The starting design was a 73-residue helical minibinder set against GrpE from Vibrio cholerae serotype O1.

Target sequence: MSNEEIKNKDEQLQQDAVETEAEVVGTDADIDWNQAADEIDEKEAKIAQLEAALLVSEERVKEQQDSVLRARAEVENMRRRSEQEVDKARKFALSRFAEELLPVIDNLERAIQAADGEVEAIKPLLEGVELTHKTFVDTIAKFGLKEINPHGEVFNPEFHQAMSIQESAEHEPNTVMFVMQKGYELNGRVLRPAMVMVSK

Starting design: SDEEEFKIKYALFWAQGAIVLMKQYFESGGDPEAFEALLEHIRLGEKVLSAESEEEAEAAFAEQKAHYARVAQ

A model of the two together, with the target as the first chain:
Amino acid sequence: MSNEEIKNKDEQLQQDAVETEAEVVGTDADIDWNQAADEIDEKEAKIAQLEAALLVSEERVKEQQDSVLRARAEVENMRRRSEQEVDKARKFALSRFAEELLPVIDNLERAIQAADGEVEAIKPLLEGVELTHKTFVDTIAKFGLKEINPHGEVFNPEFHQAMSIQESAEHEPNTVMFVMQKGYELNGRVLRPAMVMVSK
Amino acid sequence: SDEEEFKIKYALFWAQGAIVLMKQYFESGGDPEAFEALLEHIRLGEKVLSAESEEEAEAAFAEQKAHYARVAQ
């Protein structure tokens, strides 16, 4: 319909609806049914728009909840993996310095062996050295660093290194007669074999 | 003798310090600074052991004692 057709129809409706008195009643008592219908249509469109927005918002909330669940699972996996990496680092660090501790123990044992316990100035120090040696060995054993001191045992090339082989009437063949230097193992892995004299 | 007494005191200090710093390292949960303190204490003890003169050994031992005083807590 063209604007002229609409306008003419509106003018005809005004003329038909206003038998004179209708023009005078163009007051608050008159209801514009076209405006009321337009207002209802706007409210329905707004409701539909708000309902669509609500659905989008609800989907966003659901997606955020799922994202939080995935993030929590990822954090737990990372925590567990981090704990495993810390364990590996501790074992590696212990292995790294365990070999470095051996000269400390060896020097302490050498001091015990070389000390003249009859010298008065030395006696209190020697007692302290022996106690300290026991504490040292006990401490490293708690972390799995254990001495290999196979005196009187059968020679085992996995744990022992023969520095000398000698005949002995007192020992069966292939027996550790004397431990020249103690060996050490860390959690079953040999760091240093015991240096021994073996019978033949 | 004074030389024998020094060797025993040095051996004792080296071992006791290693025990203390090793325990500090484990109690810290593996703190890198505690690890380095332990390694430096060990290295300084080796420096004393490898000294070519009594003066060099005493200087290295003094250095080791100073380091220990800074890091042992």

Binder helix 1 lay along a largely hydrophobic, helical surface, from the target's Ile122 and Leu125 at one end, past Leu108 and Phe136, to Phe97 and Phe143 at the other. Helix 2 added contacts around the target's Arg96, Phe97 and Glu100. All structures and effects described here are model-based predictions, with no experimental test behind them.

Each variant was built on, and compared with, the best design up to that point, called the reference. Changes were always made in the binder, and every residue numbered 90 or higher belongs to the target.

## Variant 1: Gln16Leu

Gln16, midway along helix 1, lay against the target's Thr132 and hydrogen-bonded to it. With leucine, the modelled interaction became far weaker, and the binder could not be placed reliably. Leucine's side chain cannot form hydrogen bonds, so the threonine hydroxyl may have been left without a polar partner.

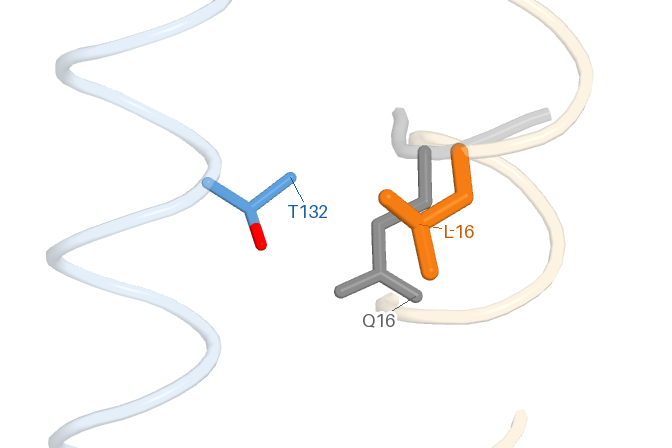
Gln16Leu beside target Thr132, with the old side chain in gray, the new one in orange and the target in blue. In every panel, a dashed line is a polar contact in that particular model; the text follows the consensus of the predictions, so the two can differ.

## Variant 2: Lys9Phe

Lys9 in helix 1 rested on the target's Leu125. Phenylalanine weakened the modelled interaction greatly. No trustworthy pose emerged, but a rigid ring may fit poorly where a slender, flexible chain could touch the leucine and keep its charge in water.

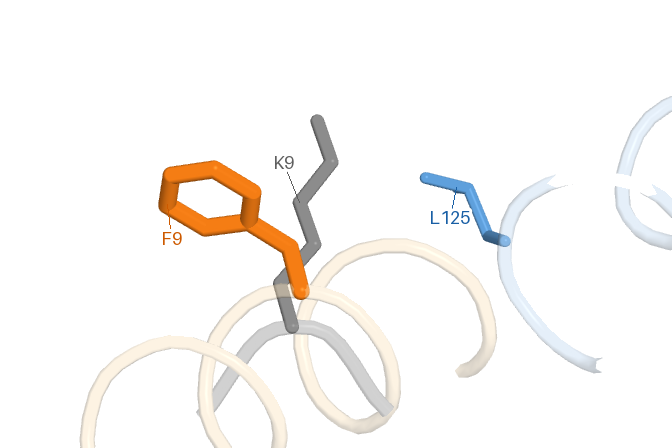
Lys9Phe next to target Leu125.

## Variant 3: Lys7Arg + Ile8Leu + Lys9Arg

Of these helix 1 neighbours, Lys7 had no consistent partner, Ile8 touched the target's Ile122 and Leu125, and Lys9 touched Leu125. The modelled interaction got stronger, and this variant became the reference.

Leu8 kept the isoleucine's partners and also reached Ala111, Ala115 and Val129. Arg7 grazed Ala111 and Ala114, while Arg9 stayed on Leu125. Elsewhere, binder Leu39 met Glu100 and Leu49 met Asn107. Leucine branches farther from the backbone than isoleucine and may fill this hydrophobic patch better, although this comparison alone cannot divide the credit among the changes.

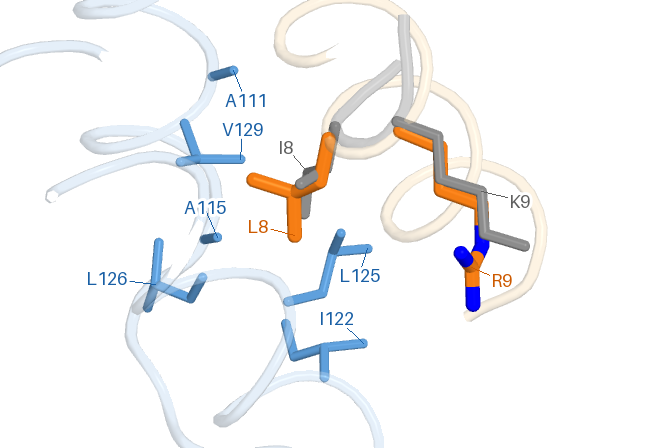
Ile8Leu and Lys9Arg with target Ala111, Ala115, Ile122, Leu125 and Val129.

## Variant 4: Glu5Ala + Arg9Gln + Phe26Val

Early in helix 1, Glu5 brushed Ile122 and Leu125, and Arg9 lay on Leu125. At the far end, Phe26 sat among Leu94, Phe97 and Phe143. Together the changes left a far weaker modelled interaction and no dependable pose. Trimming side chains at both ends may have loosened the whole helix, but no single change can be blamed.

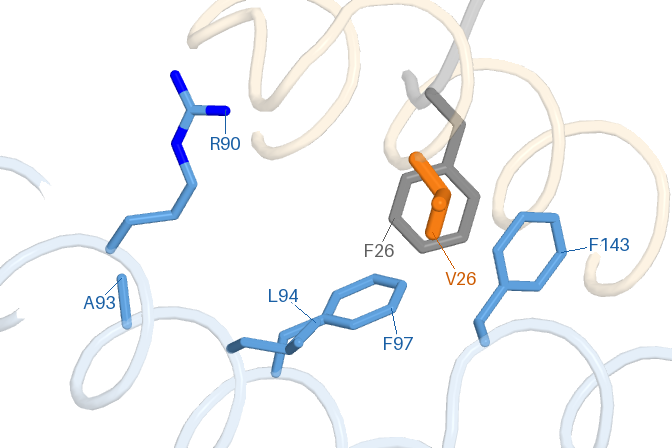
Phe26Val with target Ala93, Leu94, Phe97 and Phe143.

## Variant 5: Leu8Phe

Leu8 was nestled among the target's Ala111, Ala115, Ile122, Leu125 and Val129. The modelled interaction was much weaker with phenylalanine, and the binder's placement became uncertain. The ring was probably too bulky for this hollow, despite being hydrophobic like its surroundings.

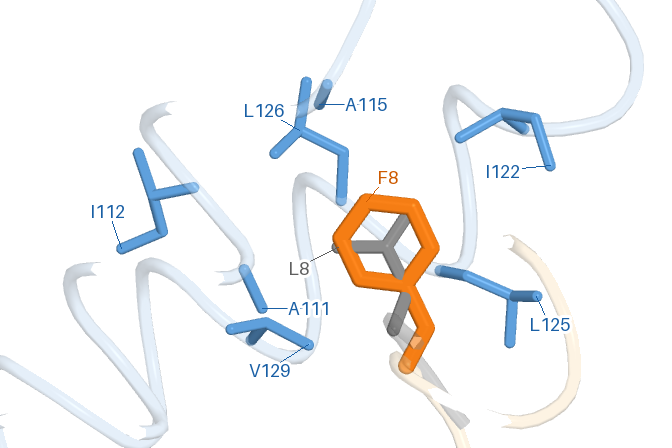
Leu8Phe among target Ala111, Ala115, Ile122, Leu125 and Val129.

## Variant 6: Leu39Phe

Leu39 in helix 2 leaned on the target's Glu100. A large weakening of the modelled interaction followed its replacement. Phe39 still touched Glu100, but binder Met22 lost Phe97. The larger side chain may have disturbed nearby packing, though the contacts hardly explain so large an effect.

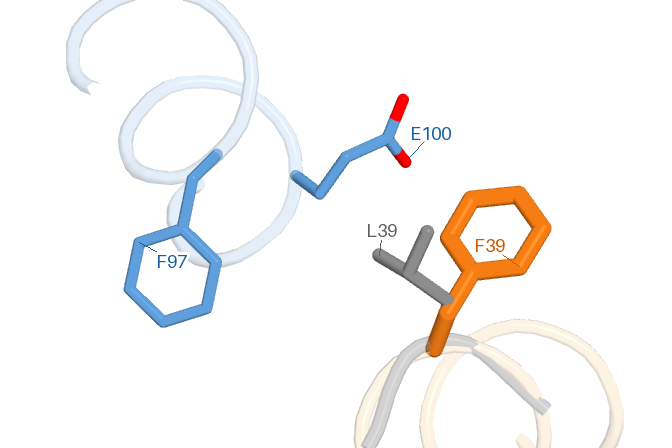
Leu39Phe near target Phe97 and Glu100.

## Variant 7: Glu4His

Glu4, near the start of helix 1, touched Ile122 and the target loop residue Ala115. Histidine left the modelled interaction about the same, and the reference stood. His4 only skimmed Ala114, and binder Leu39 and Leu49 lost their contacts with Glu100 and Asn107. The glutamate's packing at this edge apparently contributed little.

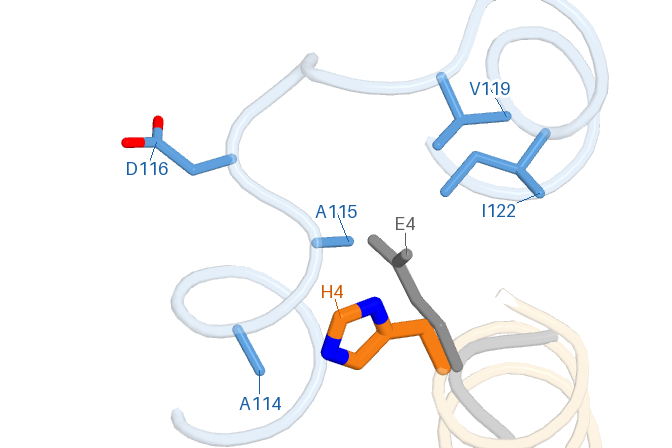
Glu4His near target Ala114, Ala115, Asp116 and Ile122.

## Variant 8: Trp14Phe

Trp14 in helix 1 spread across the target's Pro103, Val104 and Asn107. The modelled interaction got weaker. Phe14 reached only Val104, and binder Met22 and Phe26 both lost Phe97, while Leu39 moved onto it from Glu100. A single ring seems too small to cover the surface that tryptophan's fused rings spanned.

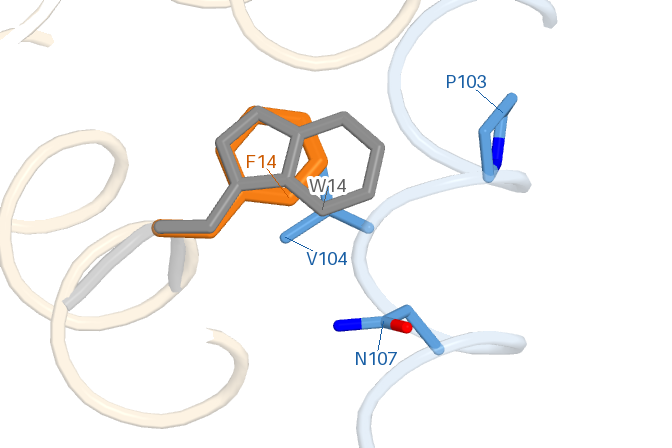
Trp14Phe against target Pro103, Val104 and Asn107.

## Variant 9: Ala18Ser

Ala18 in helix 1 sat against the target's Phe136. Serine strengthened the modelled interaction and was carried forward in the new reference. Ser18 still touched Phe136, while binder Leu39 and Leu49 parted from Glu100 and Asn107. Serine is small enough to suit a tight spot, but no new hydrogen bond to the target appeared, and the contacts do not explain the gain.

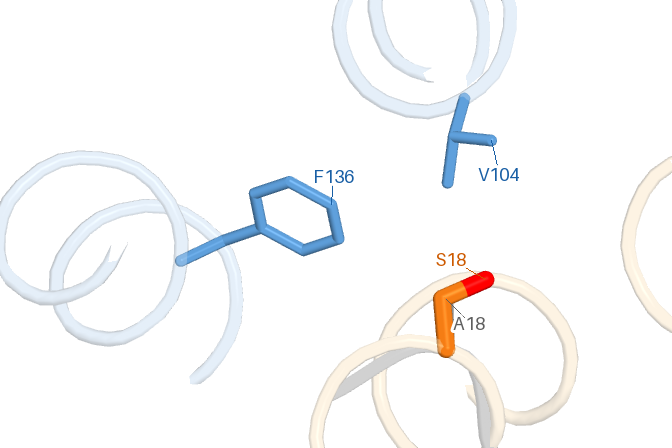
Ala18Ser with target Val104 and Phe136.

## Variant 10: Met22Leu

Met22, late in helix 1, lay on the target's Phe97. Leucine gave a weaker modelled interaction. It made only glancing contact with Leu94, Phe97, Leu101 and Ile140, and the target's Arg96 lost both its hydrogen bond to Tyr25 and its contact with Phe35. Methionine's longer, unbranched chain probably settles into this patch more easily.

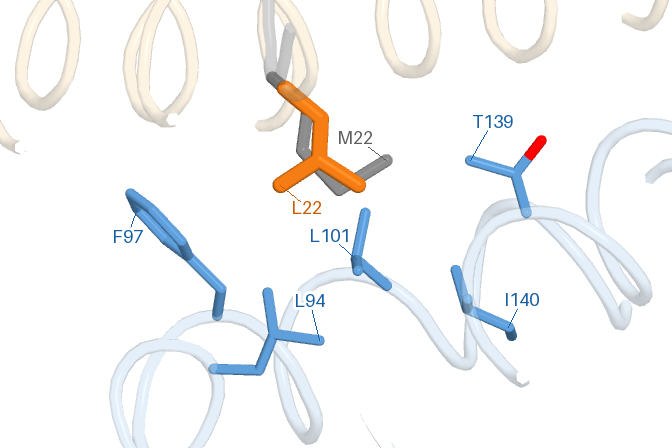
Met22Leu among target Leu94, Phe97, Leu101 and Ile140.

## Variant 11: Phe26Lys

Phe26 was in contact with the target's Ala93, Leu94, Phe97 and Phe143. With lysine there, the modelled interaction weakened. Lys26 retained only Phe143, binder Tyr25 lost Arg96 and Phe97, and Met22 shifted from Phe97 to Leu101 and Phe136. A thin, charged chain is likely a poor substitute for a broad ring in this nonpolar cluster.

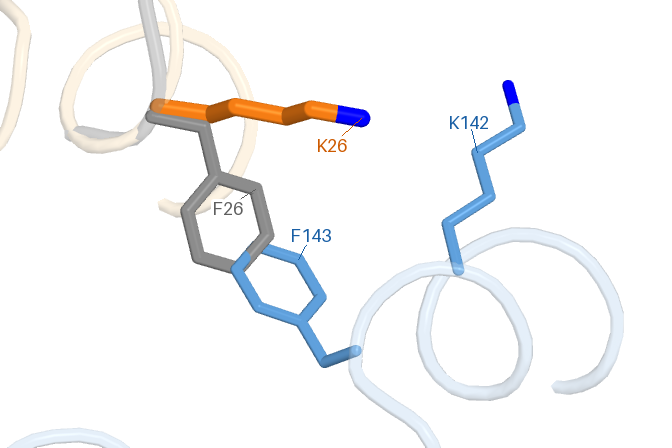
Phe26Lys near target Lys142 and Phe143, with the old binder laid onto the new pose.

## Variant 12: Phe26Val

The same ring, spanning Ala93, Leu94, Phe97 and Phe143, was next exchanged for valine. The modelled interaction was weaker than the reference's. Val26 touched only Phe143, and at the other end of the helix Glu4 and Leu8 lost contacts with the target loop. Since valine is nonpolar, this suggests that position 26 needs size and reach as well as hydrophobicity.

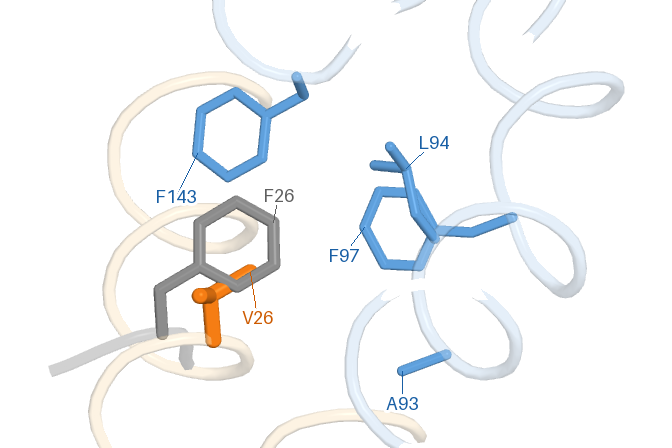
Phe26Val facing target Ala93, Leu94, Phe97 and Phe143.

## Variant 13: Trp14Tyr

Trp14 covered Pro103, Val104 and Asn107 in the reference. Tyrosine made the modelled interaction weaker. Like phenylalanine, it kept only Val104. Nearby, binder Ala11 lost Leu108, and Ala15 and Ser18 lost Phe136. A hydroxyl on a single ring apparently could not replace the breadth of tryptophan.

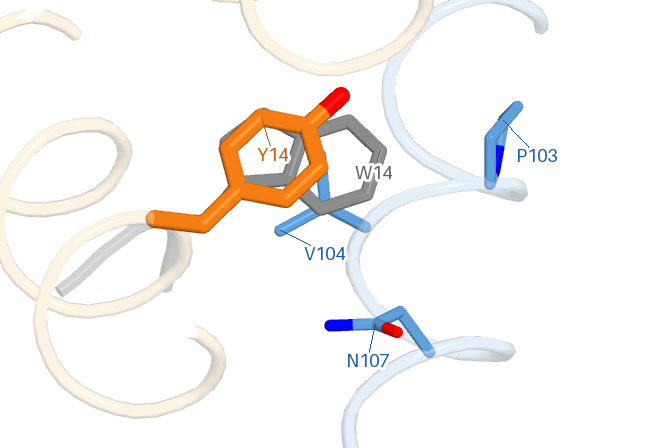
Trp14Tyr beside target Pro103, Val104 and Asn107.

## Variant 14: Gln16Asn

Gln16 offered the target's Thr132 both packing and a hydrogen bond. Shortening it to asparagine made little difference to the modelled interaction, so glutamine stayed. Asn16 gave up the packing but kept the bond. Set beside the leucine result, this suggests that a polar amide matters more here than side-chain length.

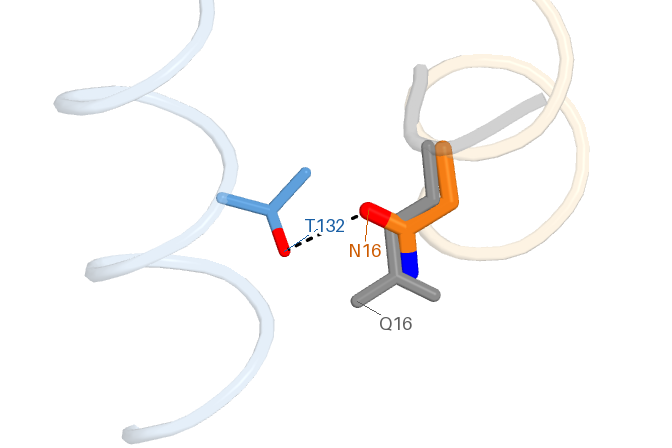
Gln16Asn next to target Thr132.

## Variant 15: Phe35Gln

Phe35 in helix 2 rested against the target's Arg96 and Phe97. The modelled interaction became slightly stronger, making this the reference. Gln35 kept only Phe97, but binder Leu39 regained Glu100 and Ile42 reached Val104. A more flexible, polar residue may have let helix 2 settle a little better.

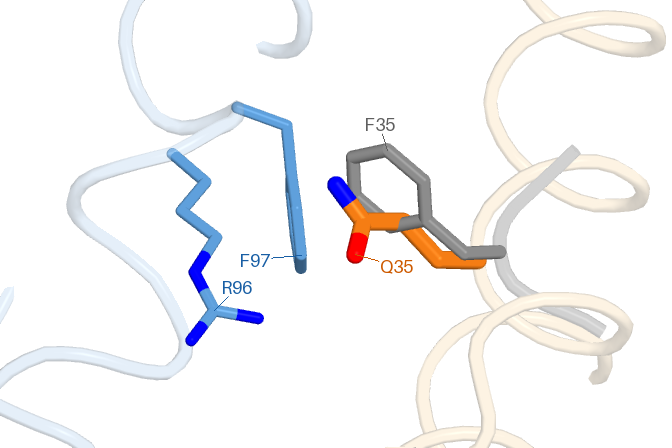
Phe35Gln with target Arg96 and Phe97.

## Variant 16: Arg70Lys

Arg70 in helix 3 made no lasting contact with the target. The modelled interaction was essentially unchanged, and lysine was not kept. Lys70 found no partner either, as seems reasonable for a similar charged residue away from the interface. The Tyr25 bond to Arg96 and the Ile42 contact with Val104 disappeared at no evident cost.

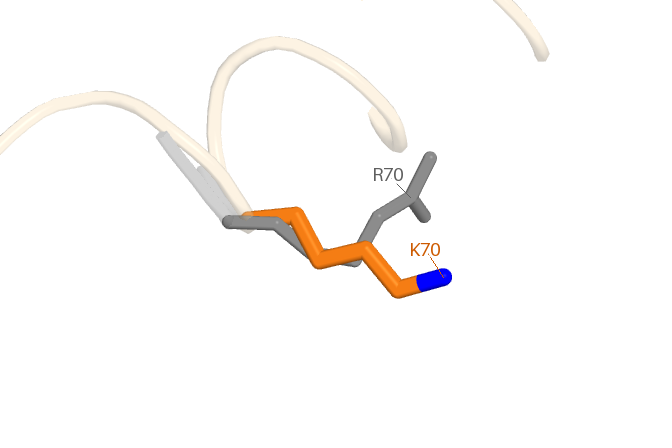
Arg70Lys, with no target residue close enough to be drawn.

## Variant 17: Ala15Gly

Ala15, in the middle of helix 1, touched the target's Leu108 and Phe136. With glycine the modelled interaction held roughly level, and the reference kept alanine. Gly15 lightly brushed Val104, Leu108, Thr132 and Phe136. Among other shifts, binder Leu12 moved from Thr132 to Gly128, and Met22 gained Thr139 and Phe143. Such adjustments may have offset the missing methyl group.

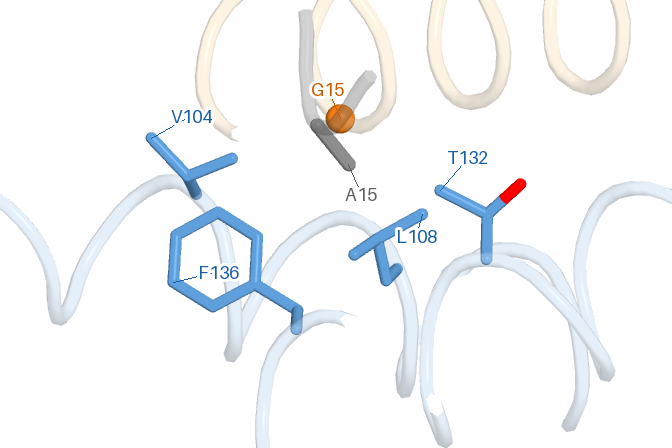
Ala15Gly among target Val104, Leu108, Thr132 and Phe136.

## Variant 18: Glu5Asp

Glu5 in helix 1 only just reached the target's Leu125. Aspartate had no clear effect on the modelled interaction and was not adopted. It kept the same charge and the same faint contact, which probably explains the tolerance. Binder Gln16 lost its hydrogen bond to Thr132 here, a caution against treating that particular bond as indispensable.

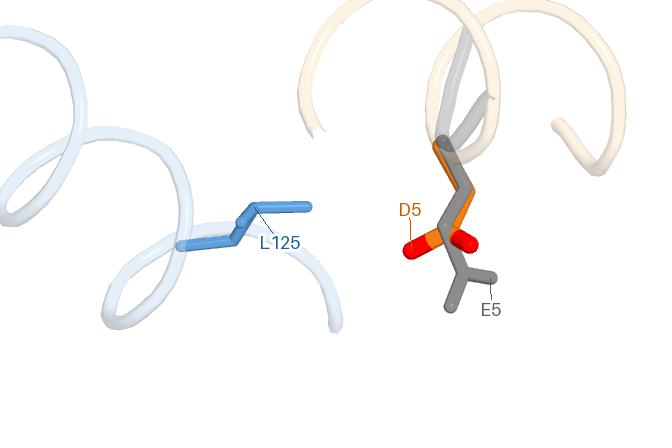
Glu5Asp near target Leu125.

## Variant 19: Leu8Ile

This change restored the starting residue where Leu8 touched Ala111, Ala115, Ile122, Leu125 and Val129. The modelled interaction got slightly weaker, so leucine remained. Ile8 reached only Ile122 and Leu125. Because the two residues are isomers, the difference points to shape, and it suggests that leucine supplied part of the gain in variant 3.

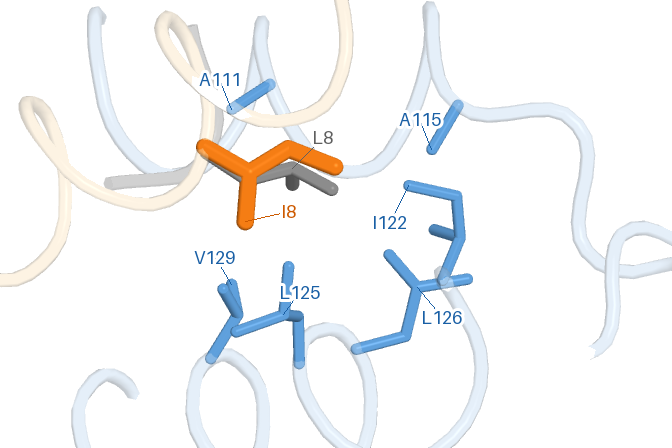
Leu8Ile with target Ala111, Ala115, Ile122, Leu125 and Val129.

## The final design and what GrpE favors

The best design overall was variant 15, carrying Lys7Arg + Ile8Leu + Lys9Arg + Ala18Ser + Phe35Gln. Its modelled interaction was far stronger than the starting design's, and its interface was predicted with confidence.

Final design: SDEEEFRLRYALFWAQGSIVLMKQYFESGGDPEAQEALLEHIRLGEKVLSAESEEEAEAAFAEQKAHYARVAQ

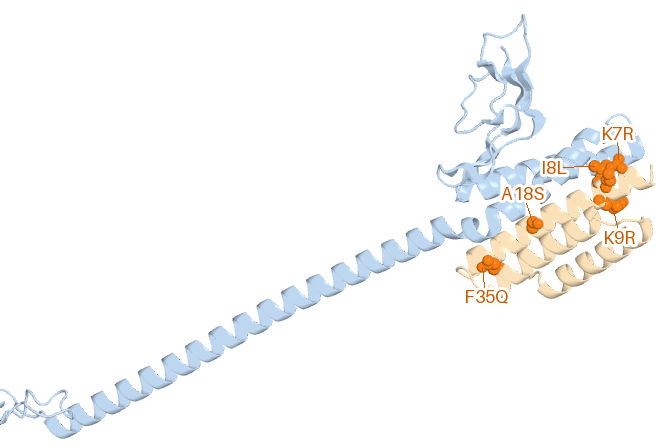
The whole final complex, with the target in pale blue, the binder in pale orange and the side chains that differ from the start as orange spheres.

The predictions favor a binder whose first helix carries the interface with closely fitted hydrophobic side chains. They prefer leucine at position 8 for the hollow between the target's Ala111 and Val129, and tryptophan at 14 across Pro103, Val104 and Asn107. Methionine at 22 and phenylalanine at 26 suit the patch around Leu94, Phe97, Ile140 and Phe143.

Between these anchors, the predictions favor a polar amide at 16 facing Thr132, and serine over alanine at 18 against Phe136. A long, flexible lysine or arginine suits position 9 beside Leu125. On helix 2, they favor leucine at 39 near Glu100 and, slightly, glutamine at 35 near Phe97. Positions 4, 5, 15 and 70 tolerated the one substitution tried alone at each.

The changes predicted to cost most are phenylalanine at 8, 9 or 39, leucine at 16, and trimming positions 5, 9 and 26 together. The predictions also argue against smaller rings at 14, leucine at 22, and lysine or valine at 26. On this target, they reward a side chain's fit to its site more than added bulk or hydrophobicity.